# Substitutions in a minibinder against the inhibitor of vertebrate lysozyme

Target, the inhibitor of vertebrate lysozyme: MKFRIPLAAVALILAQAASAAGPAPTKAWAMSAIPGDRAASDAFAAMKKGHTVPAWVTSGTESPGTTVVFGGHDVYVMTACKPHNCGSERIAVLYDPQKKVMYGVLSVAGPKDGTEKLTWLNIGGGSESIDGRTILYAALTGSLENHPDAFNYK

Starting minibinder: MKEDSADEIEVAYFPVIVFADDDDLEDEVVEVAAFGYPNGRAEIYPLNPDDRIGIVEAVYEDGEYVFKEAEKYEFSDELIEFLLEVVE

The two are predicted to dock like this:
Amino acid sequence: MKFRIPLAAVALILAQAASAAGPAPTKAWAMSAIPGDRAASDAFAAMKKGHTVPAWVTSGTESPGTTVVFGGHDVYVMTACKPHNCGSERIAVLYDPQKKVMYGVLSVAGPKDGTEKLTWLNIGGGSESIDGRTILYAALTGSLENHPDAFNYK
Amino acid sequence: MKEDSADEIEVAYFPVIVFADDDDLEDEVVEVAAFGYPNGRAEIYPLNPDDRIGIVEAVYEDGEYVFKEAEKYEFSDELIEFLLEVVE
Repeated sequence: MKFRIPLAAVALILAQAASAAGPAPTKAWAMSAIPGDRAASDAFAAMKKGHTVPAWVTSGTESPGTTVVFGGHDVYVMTACKPHNCGSERIAVLYDPQKKVMYGVLSVAGPKDGTEKLTWLNIGGGSESIDGRTILYAALTGSLENHPDAFNYK
Repeated sequence: MKEDSADEIEVAYFPVIVFADDDDLEDEVVEVAAFGYPNGRAEIYPLNPDDRIGIVEAVYEDGEYVFKEAEKYEFSDELIEFLLEVVE
């Protein structure tokens, strides 16, 4: 007896794998999920302390979060951009759900063509934080999406 | 309301020459983002992780930038001028 897997069943298998993950206690992270989660909201408030962070960052245009290895375990990477201005104003956030800490980078297009201003959020600019800053910038530029296995750090 | 901090930086984009380390290879021109920090640090980020340049660190010392592993690369005068404007 021959088994046939129709083309639609192959596509459903991929979609069913995503759907089979179901409503577990850990949901897919996105910037918009932060206000509804107490630990994430506390980490986000701590991350932006000392900086002006626009209101759109948790209500803007966003992609579903992804996961990278950072600091020896899985952390979430989330991005958003300002509605109707996504080429000019963007944010990336790392959320470590075990340590309950967030790190971020806010990007605003500069006054000169081909420049931008970055604001690091709760992450230092020294050599000790280069891995986290690399992941954050790769998330902003789309390099993480294009090279999803290139940004895992023990 | 908040004043600028050391965590706010300017970024600009430049080509960089990466010297070949094999006689059968040619030097490559790659695109990088130059990160200039007001406290005198700089970083050169590759835009494509497959390019033959990792993240390059630099520090402003005695009127010039000192790049880690500088012999592997050629940084343009425009890149260096951009970084100098950040610390001055």

All structures and effects described here were predicted by computation, and none was tested experimentally.

## Round 1: Y45H

For binding to the target, Y45H was predicted to be highly beneficial. In the binder's third strand, Y45 had hydrogen-bonded to target R133 and rested against T134, both in a helix. Histidine kept only the T134 contact. The lost bond did not explain the gain, but the smaller ring may have fitted more easily beside the helix. This variant became the parent sequence, on which further substitutions were made.

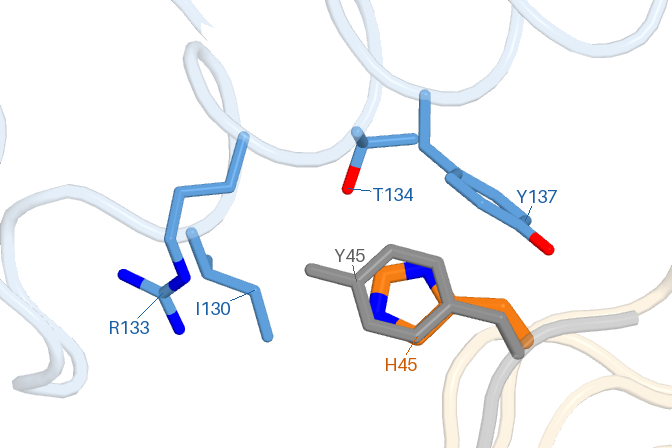
Y45H, with the old side chain in gray, the new one in orange, and target I130, R133, T134 and Y137 in blue. These views use one predicted model apiece and draw its polar contacts as dashes; the text follows the consensus of the predictions, so the two can differ.

## Round 2: R41K

Bearing R41K, the binder was predicted to bind with about the same strength. R41, also in the third strand, had hydrogen-bonded to the backbone of target G125 and touched G126, while lying near the like charge of target R133. Lysine made no persistent contact, so reduced repulsion may have offset the lost interactions. The parent sequence kept R41.

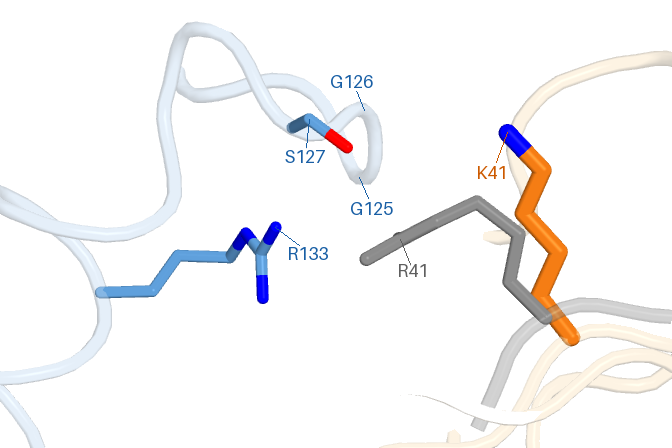
R41K beside target G125, G126, S127 and R133.

## Round 3: V11N

With V11N on the binder, predicted binding fell far below that of the parent sequence. V11, in the first strand, had formed a backbone hydrogen bond with target E116 and nestled against E116 and L118. The variant could not be placed reliably on the target and was dropped. Polar asparagine, which favors strands less than valine does, probably suited this strand pairing poorly.

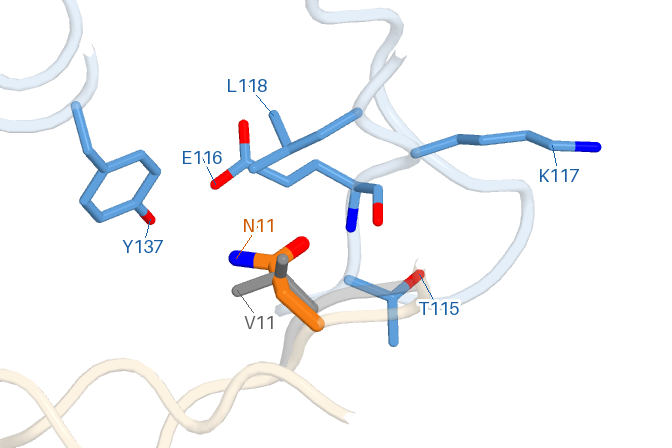
V11N, overlaid on the parent's pose, near target E116, L118 and Y137.

## Round 4: E8L and F35I

Together, E8L and F35I were predicted to be highly detrimental to binding. In the binder's first strand, E8 had formed a salt bridge with target K117 and touched T119. In its second strand, F35 had lain against a hydrophobic patch of target L118, W120 and Y137. No dependable binding arrangement emerged, and the loss could not be assigned to either substitution alone. Neither was kept.

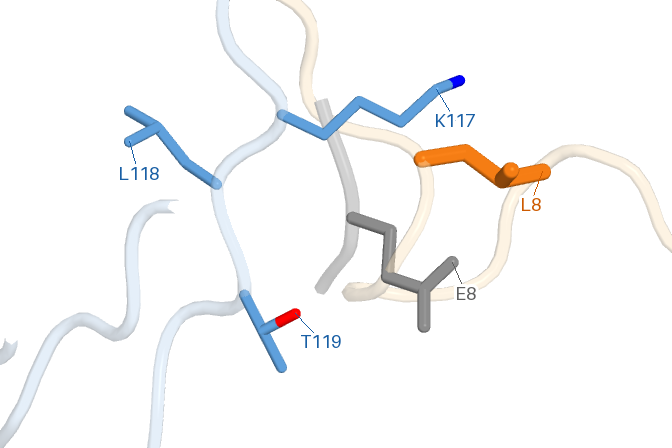
E8L beside target K117, L118 and T119.

## Round 5: V11K and F35P

Carrying V11K and F35P, the binder was expected to bind far less strongly. Both original residues had contacted target L118, and the variant's position on the target was uncertain. Lysine brought charge to a nonpolar contact, while proline removed an aromatic ring and a backbone hydrogen-bond donor from a strand. Either could have been damaging, and the pair was discarded.

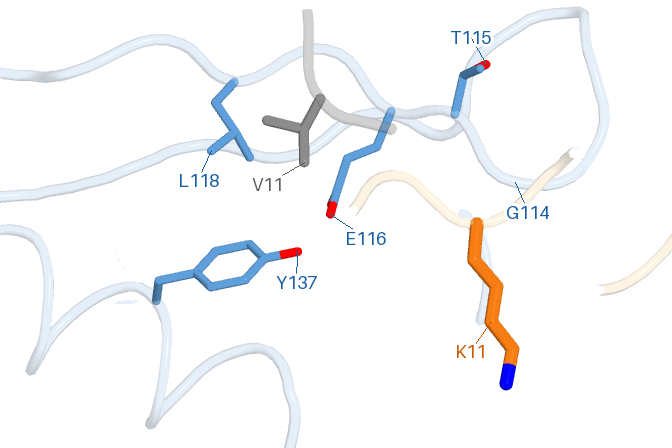
V11K, overlaid on the parent's pose, near target E116, L118 and Y137.

## Round 6: F35L

F35L alone sent modelled binding sharply down from the parent sequence. Leucine only grazed target L118 and W120 and no longer reached Y137, and binder R41 lost its contact with target G126. Hydrophobic character was apparently insufficient, as the patch seemed to need the breadth of a flat aromatic ring. F35 stayed.

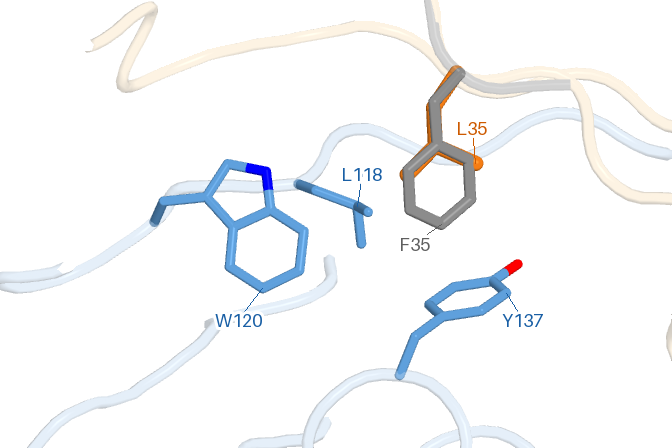
F35L facing target L118, W120 and Y137.

## Round 7: I9A

I9A was computed to be highly beneficial for binding. This first-strand position kept its backbone hydrogen bond with target L118 but gave up its packing against that residue. Elsewhere, binder Y37 gained a hydrogen bond to target W120 and binder E85 a salt bridge with target K112, while binder Y13 lost its bond to target E116. Removing bulk may have let the surrounding interface settle more favorably. I9A joined Y45H in the parent sequence.

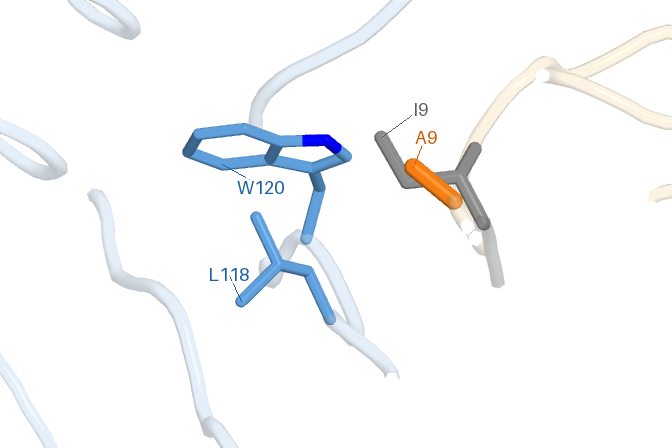
I9A beside target L118 and W120.

## Round 8: A12T and F35L

With A12T and F35L, the binder was predicted to bind much less strongly. Threonine in the first strand skimmed target G114 and T115, as alanine had. Leucine held on to target L118 but not W120 or Y137. Binder Y13 regained its bond to target E116, but binder Y37 and E85 lost their links to target R133 and K112, respectively. Given round 6, F35L was the likelier cause, although A12T was not tried alone. Both were set aside.

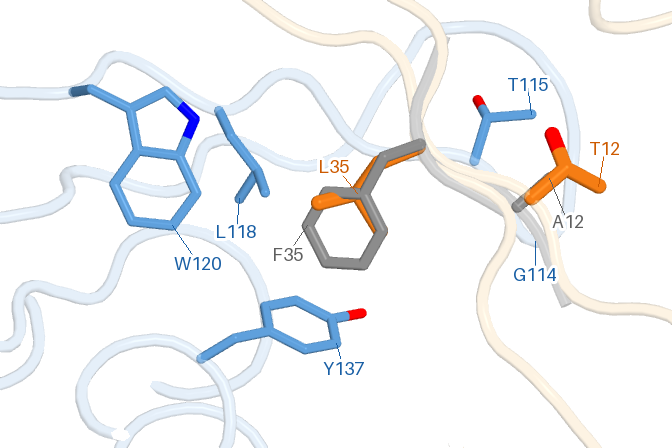
F35L and A12T with target G114, T115, L118, W120 and Y137.

## Round 9: A6W

A6W left predicted binding roughly level with the parent sequence. In a binder loop, A6 had made only glancing contact with target W120 and G125. Tryptophan lay against target G125 and G126, but binder R41 lost its hydrogen bond to the G125 backbone. One interaction may simply have replaced another, and A6 was retained.

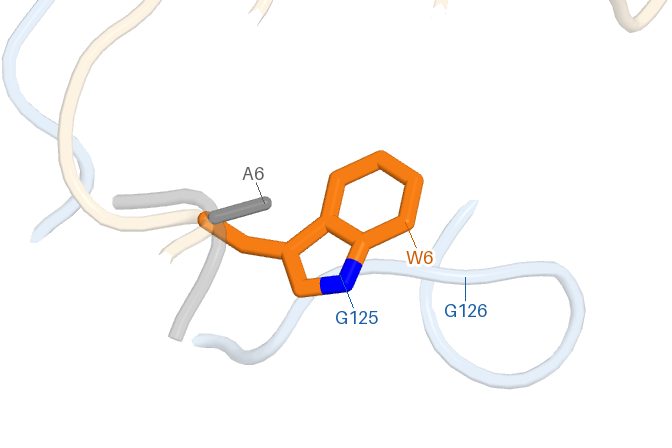
A6W beside target G125 and G126.

## Round 10: E85Q

For modelled binding, E85Q was essentially neutral. Removing the charge from this helical binder position ended the salt bridge with target K112, and glutamine found no lasting partner. The bridge therefore seemed to contribute little, as is common for ion pairs exposed to water. The parent sequence was unchanged.

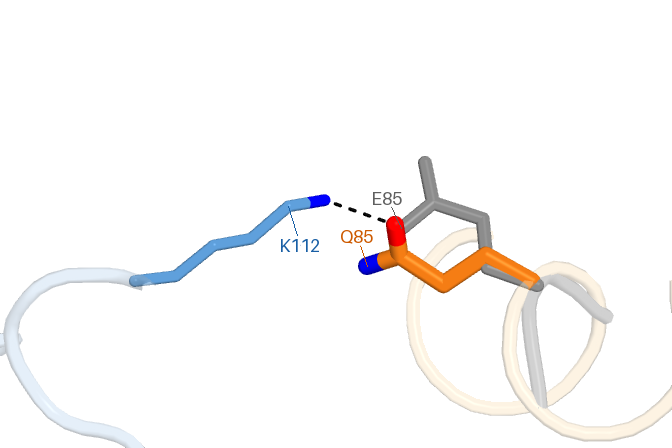
E85Q near target K112.

## Round 11: V11H

Bearing V11H, the binder was expected to bind far more weakly. Valine's contacts with target E116 and L118 gave way to a complex that could not be modelled with confidence. As with asparagine, a polar side chain lacking valine's branched shape probably fitted the strand pairing poorly. V11 was kept.

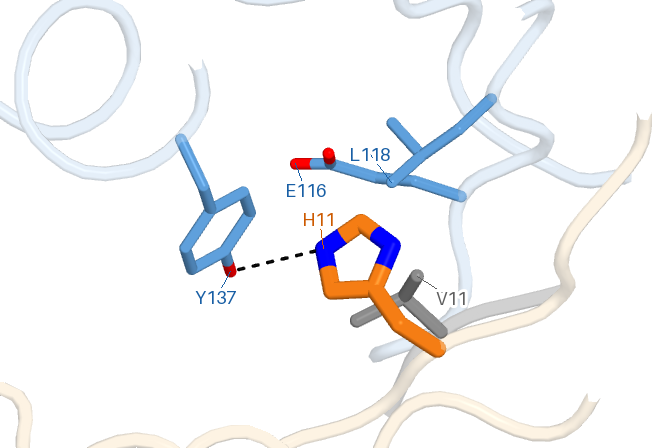
V11H with target E116, L118 and Y137.

## Round 12: V11Y and P49W

V11Y with P49W took predicted binding far below the parent sequence. P49, in a binder loop, had sat against target H147, A150 and F151, while V11 had adjoined the target strand. The bulkier variant had no well-defined placement and was not kept. Earlier results at position 11 made tyrosine a plausible cause, but the effect of P49W remained unresolved.

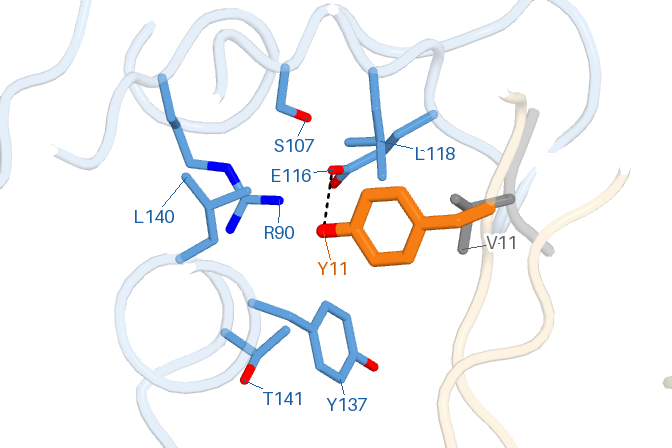
V11Y among target residues including E116, L118, Y137 and L140.

## Round 13: E8A and Y13V

The combination of E8A and Y13V was predicted to be about neutral for binding. These first-strand substitutions removed the salt bridge to target K117 and the hydrogen bond to target Y137, leaving only faint contacts with target L118 and G114. Binder V11 gained contact with target Y137, and binder A12 with target T115, perhaps in compensation. Neither polar interaction appeared essential, but the pair was not carried forward.

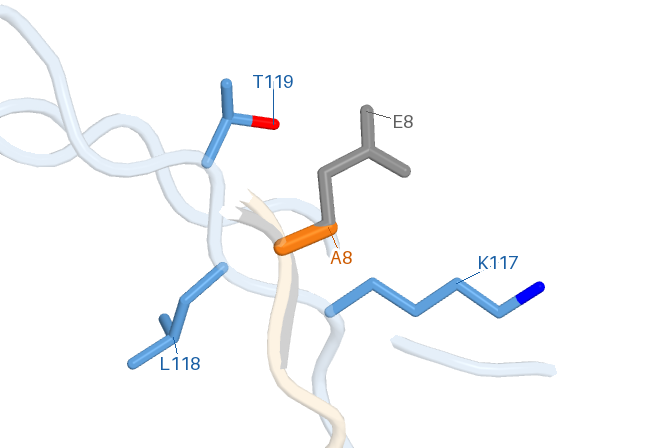
E8A beside target K117, L118 and T119.

## Round 14: D7L and N48Y

Carrying the loop substitutions D7L and N48Y, the binder was computed to bind less strongly. Leucine preserved the backbone bond to target W120 but lost aspartate's hydrogen bond and packing with target H51. Tyrosine merely brushed target H147, to which N48 had hydrogen-bonded. Binder E43 and I55 also lost packing against the target helix. Short polar side chains may have suited these histidines better, though the two effects were not separated. Neither substitution was adopted.

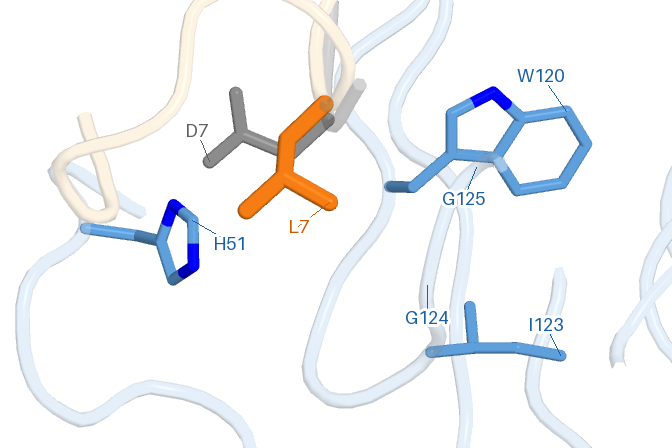
D7L near target H51, W120, I123, G124 and G125.

## Round 15: A6S

With A6S on the binder, predicted binding stayed about flat. Serine, like alanine, made only marginal contact with target W120 and G125. Together with A6W, this suggested a loop position tolerant of both bulk and polarity. The parent sequence kept alanine.

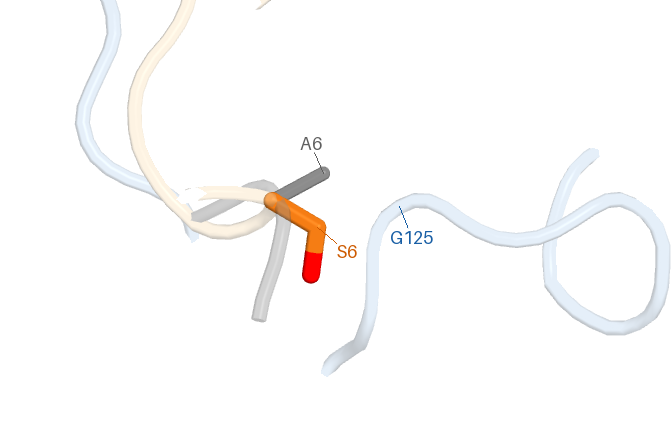
A6S beside target G125.

## Round 16: Y13H and I55V

For binding to the target, Y13H with I55V was predicted to be beneficial. Histidine preserved the hydrogen bond to target Y137. Valine, in a binder loop, still met target I130 but no longer T134. Binder H45 gained a hydrogen bond to target T134 and binder V11 reached target Y137, while binder E43 lost contact with target I130. The smaller side chains may have allowed a closer fit, though neither could be credited alone. Both entered the parent sequence.

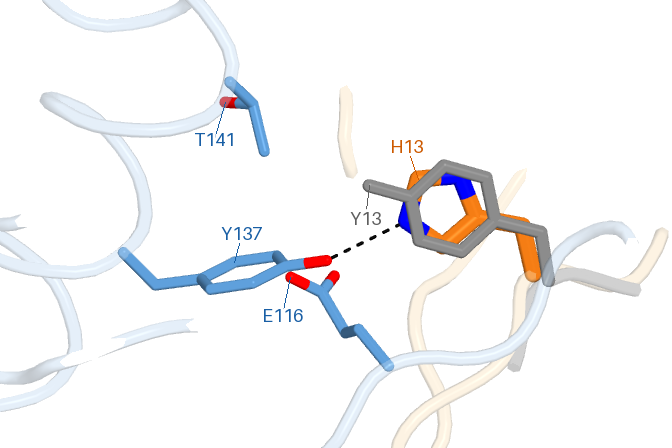
Y13H with target E116, Y137 and T141.

## Round 17: E43Y

Bearing E43Y, the binder was predicted to bind less strongly. This third-strand position exchanged a salt bridge with target R133 for packing against I130 and T134. Binder R41, H45 and V55 lost their respective interactions with target G126, T134 (the hydrogen bond) and I130. The ring probably crowded its neighbors while removing a useful countercharge, and E43 was retained.

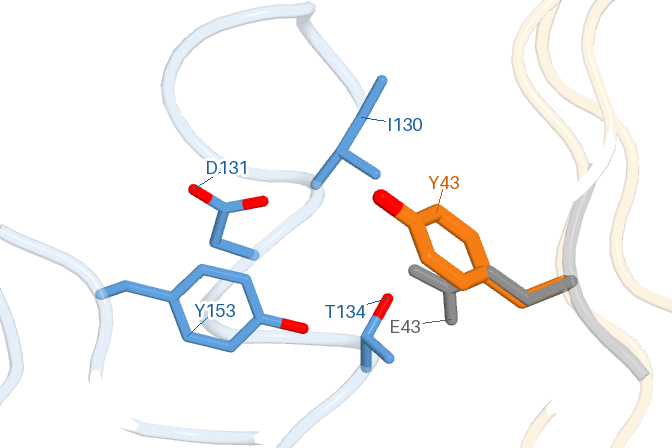
E43Y, with the parent overlaid on the variant's pose, near target I130, D131, T134 and Y153.

## The resulting design

The best design combined I9A, Y13H, Y45H and I55V, and its predicted binding was far better than that of the starting minibinder.

Its sequence: MKEDSADEAEVAHFPVIVFADDDDLEDEVVEVAAFGYPNGRAEIHPLNPDDRIGVVEAVYEDGEYVFKEAEKYEFSDELIEFLLEVVE

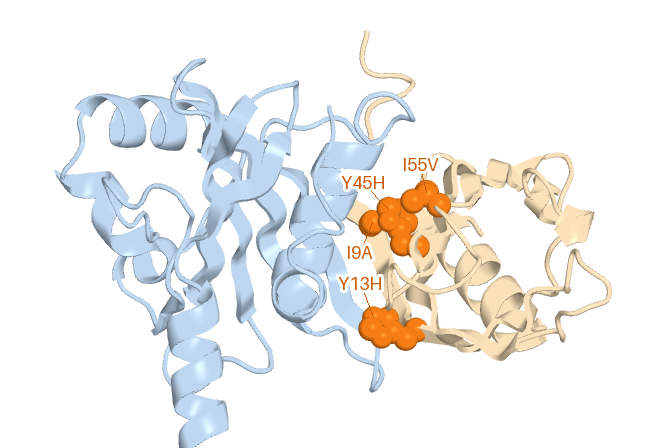
The whole final complex, with the target in pale blue, the binder in pale orange and the substituted side chains as orange spheres.

## What the predictions favored

The modelled interface rested on backbone pairing of binder D7, A9 and V11 with target W120, L118 and E116, and on coverage of the target's L118, W120 and Y137 patch. The predictions favored a small residue at binder position 9, compact nonpolar valine at 11 and aromatic phenylalanine at 35. Along the target helix, they preferred histidine to tyrosine at binder position 45, and an acidic residue at 43 opposite target R133. Binder H13 and V55 were favored as a pair. Binder Y37, P49 and E57 also contacted the target, but were not varied on their own.

The predictions disfavored polar or bulky residues at binder position 11, loss of the ring at 35, tyrosine at 43, and the joint replacement of D7 and N48 with larger, less polar residues. The substitutions tried at binder positions 6, 41 and 85 mattered little. Overall, they favored preserving the central hydrophobic contacts while trimming selected side chains around them.